Fitting a nanobody to a flavin reductase family protein

Exposed backbone needs hydrogen-bond partners when a binder displaces its water, while nonpolar side chains need a covering of matching shape. This site on a flavin reductase family protein from Acetobacter tropicalis posed both problems, across a strand, its neighboring loops and a helical surface. All structures here were computed, and every verdict on binding was a prediction from a modeled interface, not a measurement.

Target sequence: MTTLTSDAFRHAMSHFATGVAVVTARGEDGEQGATISALSSVSLDPLMLLICLNRKSSTCRAIEQSGRFGVSILRQSQGAVALHFAGPAKDKQFDDYCVRQEDGLFFVCDALVQIGVEVV

Starting nanobody: QVQLVESGGGLVQAGGSLKVSCAASGRTLEINLYAWFRQAPGKEREFVSGILNEEITSYADSVKGRFTISRDNTKNTVSLQMDSLKPEDTAVYYCAAGANLEIQFDDEDGYDYWGQGTQVTVSS

Computed backbone of the complex, before any changes:
Amino acid sequence: MTTLTSDAFRHAMSHFATGVAVVTARGEDGEQGATISALSSVSLDPLMLLICLNRKSSTCRAIEQSGRFGVSILRQSQGAVALHFAGPAKDKQFDDYCVRQEDGLFFVCDALVQIGVEVV
Amino acid sequence: QVQLVESGGGLVQAGGSLKVSCAASGRTLEINLYAWFRQAPGKEREFVSGILNEEITSYADSVKGRFTISRDNTKNTVSLQMDSLKPEDTAVYYCAAGANLEIQFDDEDGYDYWGQGTQVTVSS
Repeated sequence: MTTLTSDAFRHAMSHFATGVAVVTARGEDGEQGATISALSSVSLDPLMLLICLNRKSSTCRAIEQSGRFGVSILRQSQGAVALHFAGPAKDKQFDDYCVRQEDGLFFVCDALVQIGVEVV
Repeated sequence: QVQLVESGGGLVQAGGSLKVSCAASGRTLEINLYAWFRQAPGKEREFVSGILNEEITSYADSVKGRFTISRDNTKNTVSLQMDSLKPEDTAVYYCAAGANLEIQFDDEDGYDYWGQGTQVTVSS
């Protein structure tokens, strides 16, 4: 999915009520990912969303290096996945949890919503 | 400001149970992450359990299956039910709270507010 309409974007973001999402990015040190508790729609034209990460986070560095990231809005049944990506960076593994696209983005398997994002 | 006050600590025999509680007061609306840490004499403080948004819970391996964290929104309290206690669980237990957007349960730097601690002693 390379292009969203504003209606599709609004619908996708509505699934993030008080839930959790996983942010993923590939940087110089490989695949990174982190559970986040906030995701905001900023604009419908152009389509923009907001995430906040700690400056020292390896996921933040990977996003700064690549300029792109994936957002996976999790299903209610995926609490174990949220817990996995909320753990220490050294314990994170991606092969069993993520699907990879040819363009280098990757997302949590079977997530409710998967969104590719370009940093502006 | 947020203030955290622990209660419920005490002396218990090995194999017994104890419940510690943490009352949160002040500007708690933005707090989404609560945790328990513990520190035994001569050791570094370590993560015990955490809870995000009343739903997602994390436990240190050493306490999984024995401890249960819960939150009561109406009383603004976070509790840790401790079952099958061992002498190794003897420590001061601290309540911690934060308003983090990127979540890592066991990172002490992610918690802005800390209680004074409550002593749990497990005798053999």

Numbering ran sequentially along each chain, without an antibody scheme. At the start, the binder's CDR3 loop paired its backbone with target Thr35 and Ser37, while CDR2 rested against target Val20. Each step tested swaps in the binder against the parent, the best design so far.

The first step was L101T. Binder Leu101 shared a backbone hydrogen bond with target Ser37 and lay against Ala38 and Cys52. The variant outperformed the start in silico and became the parent. Threonine kept the Ser37 and Ala38 contacts and hydrogen-bonded to the Cys52 backbone, suggesting that a small hydroxyl side chain suited this partly polar spot.

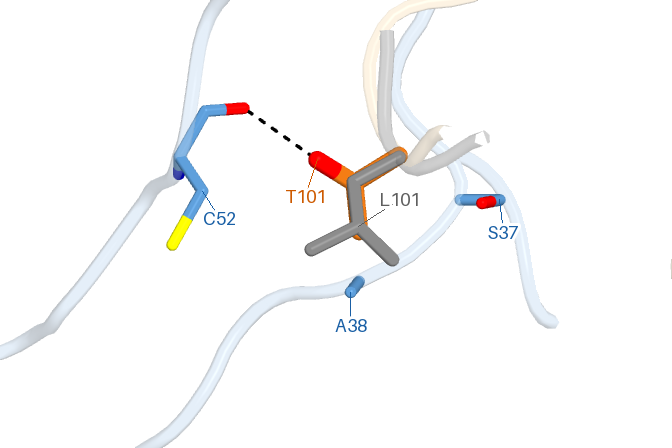
L101T with target Ser37, Ala38 and Cys52, showing the old side chain in gray, the new one in orange and the target in blue. Dashes in these pictures mark polar contacts in a single prediction; only those that persist from model to model count as bonds in the text.

Step two combined S58H, I103Y and F105Y. Binder Ser58 grazed target Leu83, Ile103 nestled among target Thr35, Ser37 and Ala86, and Phe105 covered target Leu83 and Ala86. Predicted binding was far worse. No reliable pose emerged; tyrosine may have been too bulky at 103, but the three effects could not be separated.

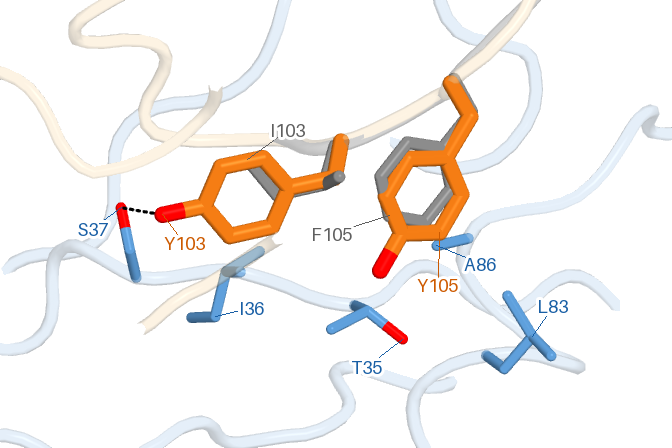
I103Y and F105Y with target Thr35, Ser37, Leu83 and Ala86.

Next came L52V, N100S and F105S. Binder Leu52 and Asn100 only brushed target Val20 and Ser37, respectively, while Phe105 lay on target Leu83 and Ala86. This set was far inferior by the score. Its placement was uncertain, though replacing an aromatic ring with serine plausibly left the nonpolar patch uncovered.

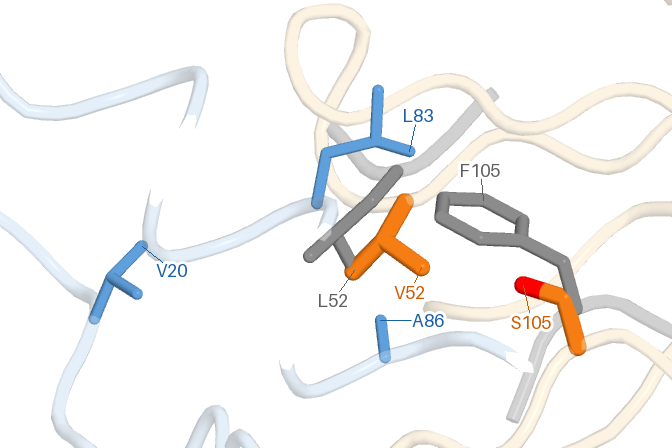
F105S and L52V with target Val20, Leu83 and Ala86.

Step four paired N32I with Q104H. In CDR1, Asn32 hydrogen-bonded to target Ser37, and in CDR3, Gln104 skimmed target Ala86, Gly87 and Pro88. The pair roughly matched the parent in silico and was not kept. Ile32 lost the hydrogen bond and His104 made only glancing contacts, so both binder positions appeared peripheral.

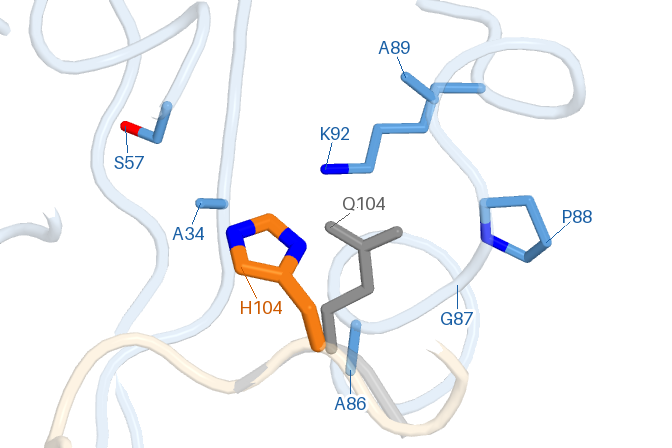
Q104H with target Ala34, Ala86, Gly87, Pro88 and Lys92.

L52I and E102I followed. Binder Leu52 was just within reach of target Val20, whereas Glu102 sat against target Ala34 and Leu53 and hydrogen-bonded to Ser57 and the Asn54 backbone. The swaps were expected to hurt greatly. The model gave no dependable arrangement, perhaps because isoleucine's side chain cannot accept the hydrogen bonds that a carboxylate can.

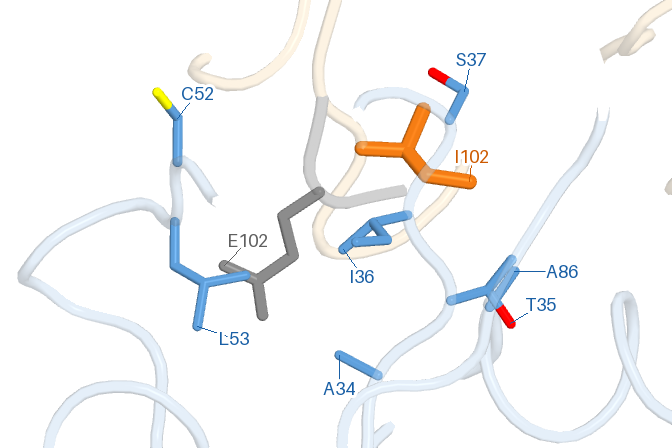
E102I with target Ala34, Thr35, Ile36 and Leu53.

Step six introduced I103K and D106N. Binder Ile103 fitted against target Thr35, Ser37 and Ala86, and Asp106 lightly touched target Pro88. The variant underperformed heavily in silico. Its contacts could not be assigned, but burying a lysine charge in place of a hydrocarbon was a likely cost.

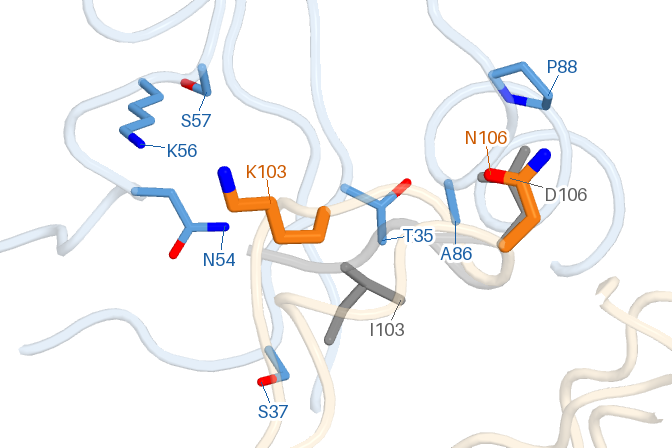
I103K and D106N laid onto the parent's pose, with target Thr35, Ser37, Ala86 and Pro88.

Step seven tested N32I alone, replacing the amide that bonded to target Ser37. Predicted binding was about the same, and the parent stayed. Isoleucine merely grazed that serine, implying that the hydrogen bond had contributed little.

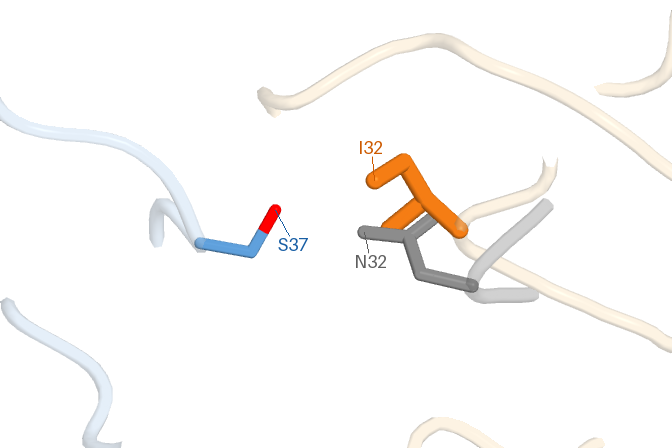
N32I with target Ser37.

In step eight, N32S joined E102I and F105M. Binder Asn32 bonded to target Ser37, Glu102 to target Asn54 and Ser57, and Phe105 covered target Leu83 and Ala86. By the score, the result was much inferior. No trustworthy pose was found, and losing both the carboxylate and the ring seemed a likelier cause than the change at 32.

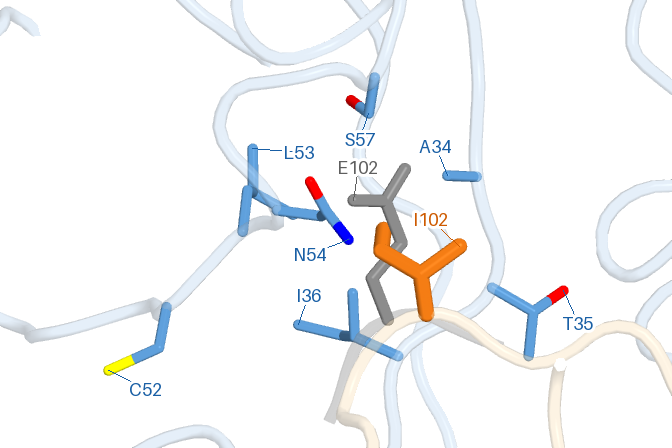
E102I with target Ala34, Leu53, Asn54 and Ser57.

Step nine made L52I and E102G, altering the light contact with target Val20 and the hydrogen bonds to target Asn54 and Ser57. This design was predicted to bind far worse. It could not be placed with confidence. Glycine offered neither glutamate's packing nor its polar tip, a plausible explanation, although L52I could have contributed.

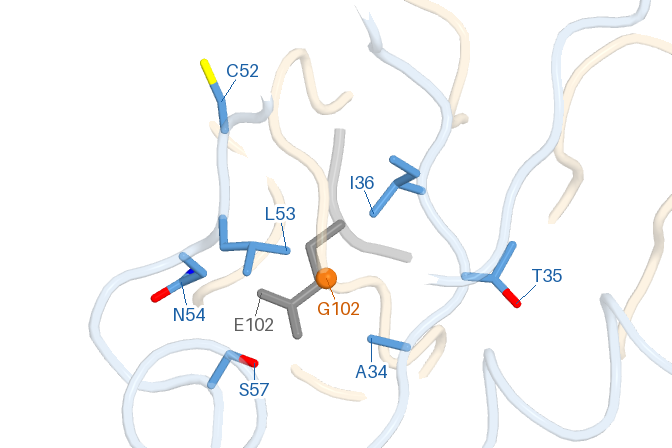
E102G with target Ala34, Leu53, Asn54 and Ser57.

The tenth step was S58Y, at a CDR2 serine that scarcely reached target Leu83. It underperformed the parent in silico. Tyrosine spread over target Leu83, Gly87 and Pro88, and binder Asp106 gained packing against that proline, but binder Phe105 lost its contact with target Leu83. The new ring may have displaced a more valuable interaction.

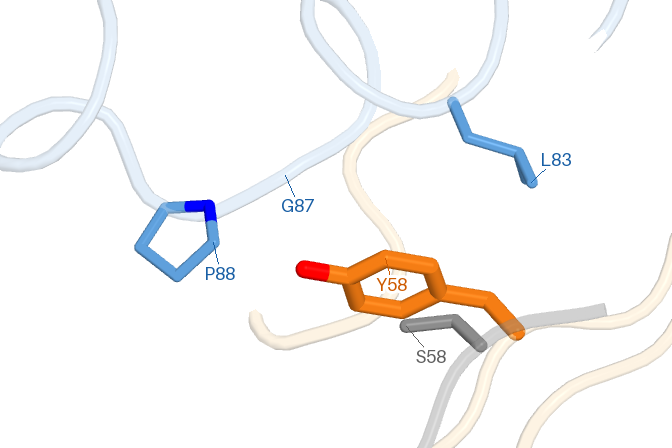
S58Y with target Leu83, Gly87 and Pro88.

Step eleven brought together N32I, I56L and D106M. Binder Asn32 bonded to target Ser37, Ile56 leaned on target Val20 and Leu83, and Asp106 brushed target Pro88. The trio was superior by the score, and all three swaps entered the parent. Binder Leu56 settled against Ala82 and Leu83 on the target helix, Met106 packed against target Pro88, and Ile32 made little contact. Since N32I alone had been neutral, the gain probably came from nonpolar packing at 56, 106 or both.

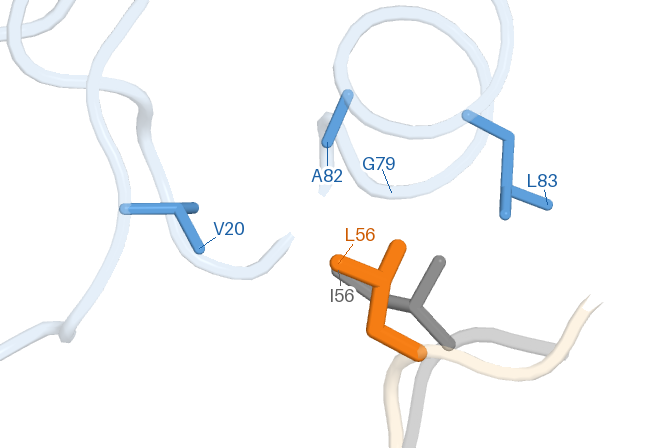
I56L with target Val20, Gly79, Ala82 and Leu83.

E55I and L56M then changed CDR2, where Glu55 skimmed target Gln76 and Leu56 lay on target Ala82 and Leu83. Together they were expected to hurt. Methionine kept those helix contacts, Ile55 hardly reached target Thr18, and binder Asp109 lost a salt bridge to target Lys56. These changes did not single out a cause.

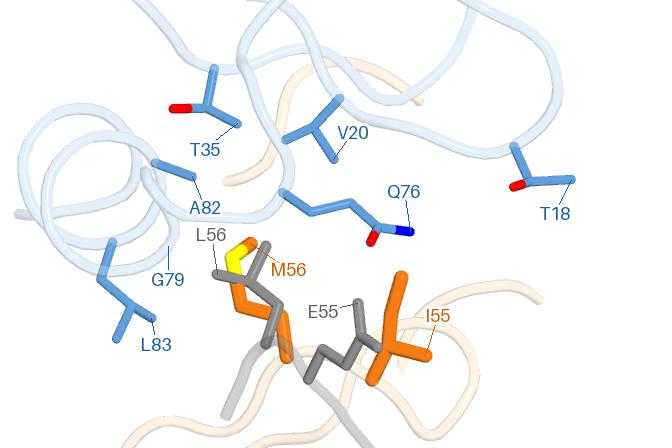
L56M and E55I with target Thr18, Gln76, Ala82 and Leu83.

Step thirteen was L52K alone, at a CDR2 leucine in faint contact with target Val20 and Ser37. Binding was predicted to be much worse, with no credible pose. Such slight contacts did not explain the size of the drop; lysine may have brought an unpaired charge into a sheltered space or disturbed the binder's loops.

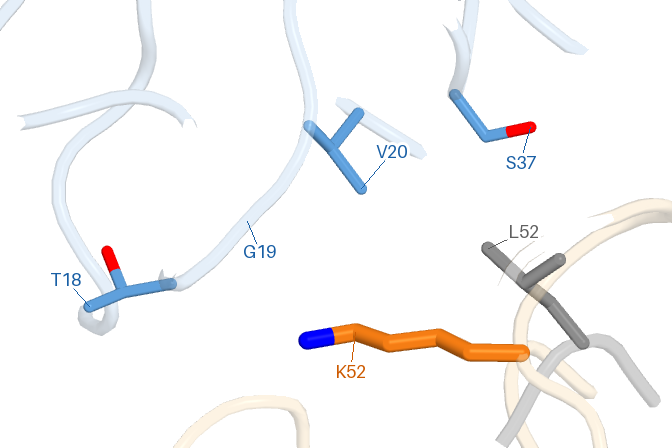
L52K with target Thr18, Gly19, Val20 and Ser37.

Step fourteen combined L52K, F105L and D109S. Binder Leu52 bordered target Val20 and Ser37, Phe105 covered target Leu83 and Ala86, and Asp109 paired with target Lys56. The variant underperformed severely in silico and had no reliable placement. L52K had done as much alone, so little could be learned about its companions.

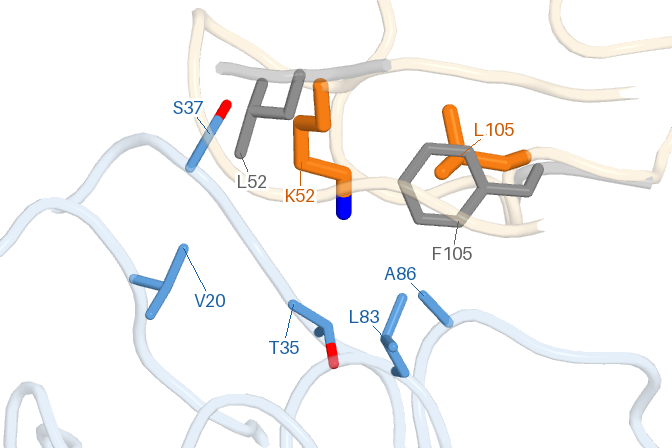
F105L and L52K laid onto the parent's pose, with target Val20, Ser37, Leu83 and Ala86.

With T101S, step fifteen trimmed a threonine that bonded to target Ser37 and Cys52 and rested on Ala38. The score was essentially level, and threonine stayed. Serine retained the Ser37 bonds and hydrogen-bonded to the backbone of Ala38 instead of Cys52, while binder Leu56 gained contact with target Gly79. Either small alcohol apparently could find a backbone partner here.

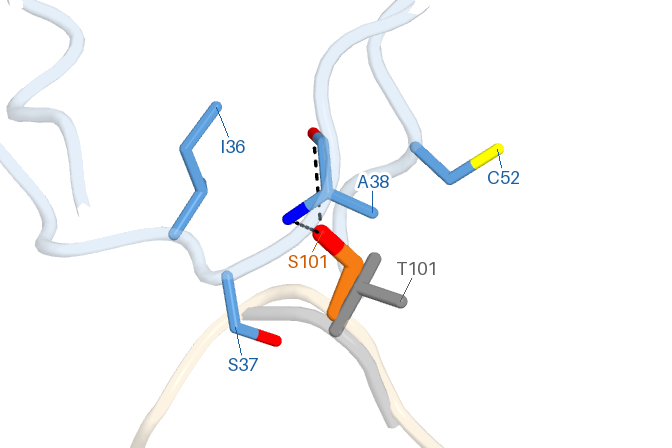
T101S with target Ile36, Ser37, Ala38 and Cys52.

Step sixteen paired S58Y with N100D. Binder Ser58 grazed target Leu83, and Asn100 grazed target Asn54. The pair was predicted to bind better, and both swaps were kept. Binder Asp100 hydrogen-bonded to target Asn54 and Tyr58 lay against target Leu83 and Gly87, although the salt bridge from binder Asp109 was lost. Unlike in step ten, binder Phe105 kept its hold on target Leu83. The new hydrogen bond may have supplied the gain, or the altered parent may have accommodated tyrosine better.

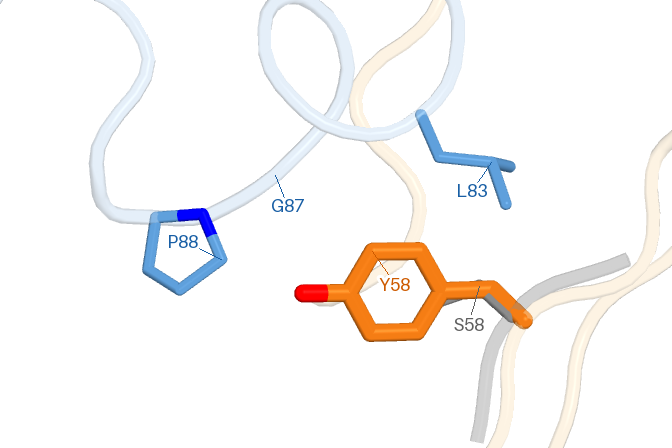
S58Y with target Leu83, Gly87 and Pro88.

This design was the best overall, carrying N32I, I56L, S58Y, N100D, L101T and D106M. It far outperformed the start in silico, and its interface was modeled with confidence.

Final nanobody: QVQLVESGGGLVQAGGSLKVSCAASGRTLEIILYAWFRQAPGKEREFVSGILNEELTYYADSVKGRFTISRDNTKNTVSLQMDSLKPEDTAVYYCAAGADTEIQFMDEDGYDYWGQGTQVTVSS

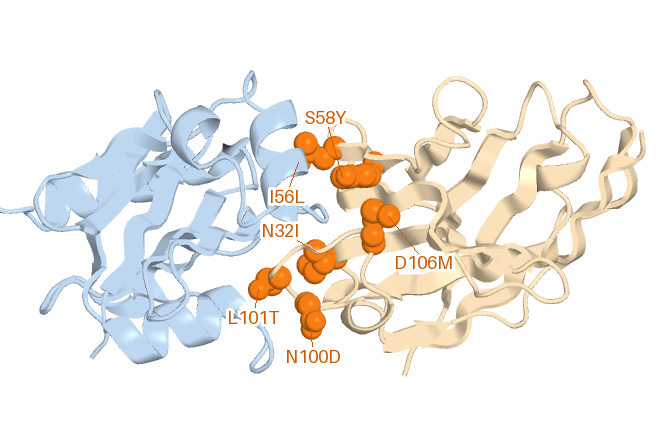
The final complex, with the target in pale blue, the binder in pale orange and side chains that differ from the start as orange spheres.

The predictions favored a CDR3 whose backbone paired with target Thr35, Ser37 and Ala86. Along it, they favored threonine or serine at 101, glutamate at 102 for target Asn54 and Ser57, a compact nonpolar isoleucine at 103, and phenylalanine at 105 over target Leu83 and Ala86. The evidence for 102, 103 and 105 came only from combined swaps, but every variant that changed one of them fared far worse.

Around this core, the favored binder placed Leu56 against the target helix, Met106 against target Pro88, and the carboxylates of Glu55 and Asp100 beside the amides of target Gln76 and Asn54. Binder position 32 tolerated losing its hydrogen bond, while the value of Tyr58 depended on its surroundings. The predictions argued against lysine at binder position 52 and, less directly, against charge or extra bulk at 103, removing the carboxylate at 102, and replacing or displacing the ring at 105.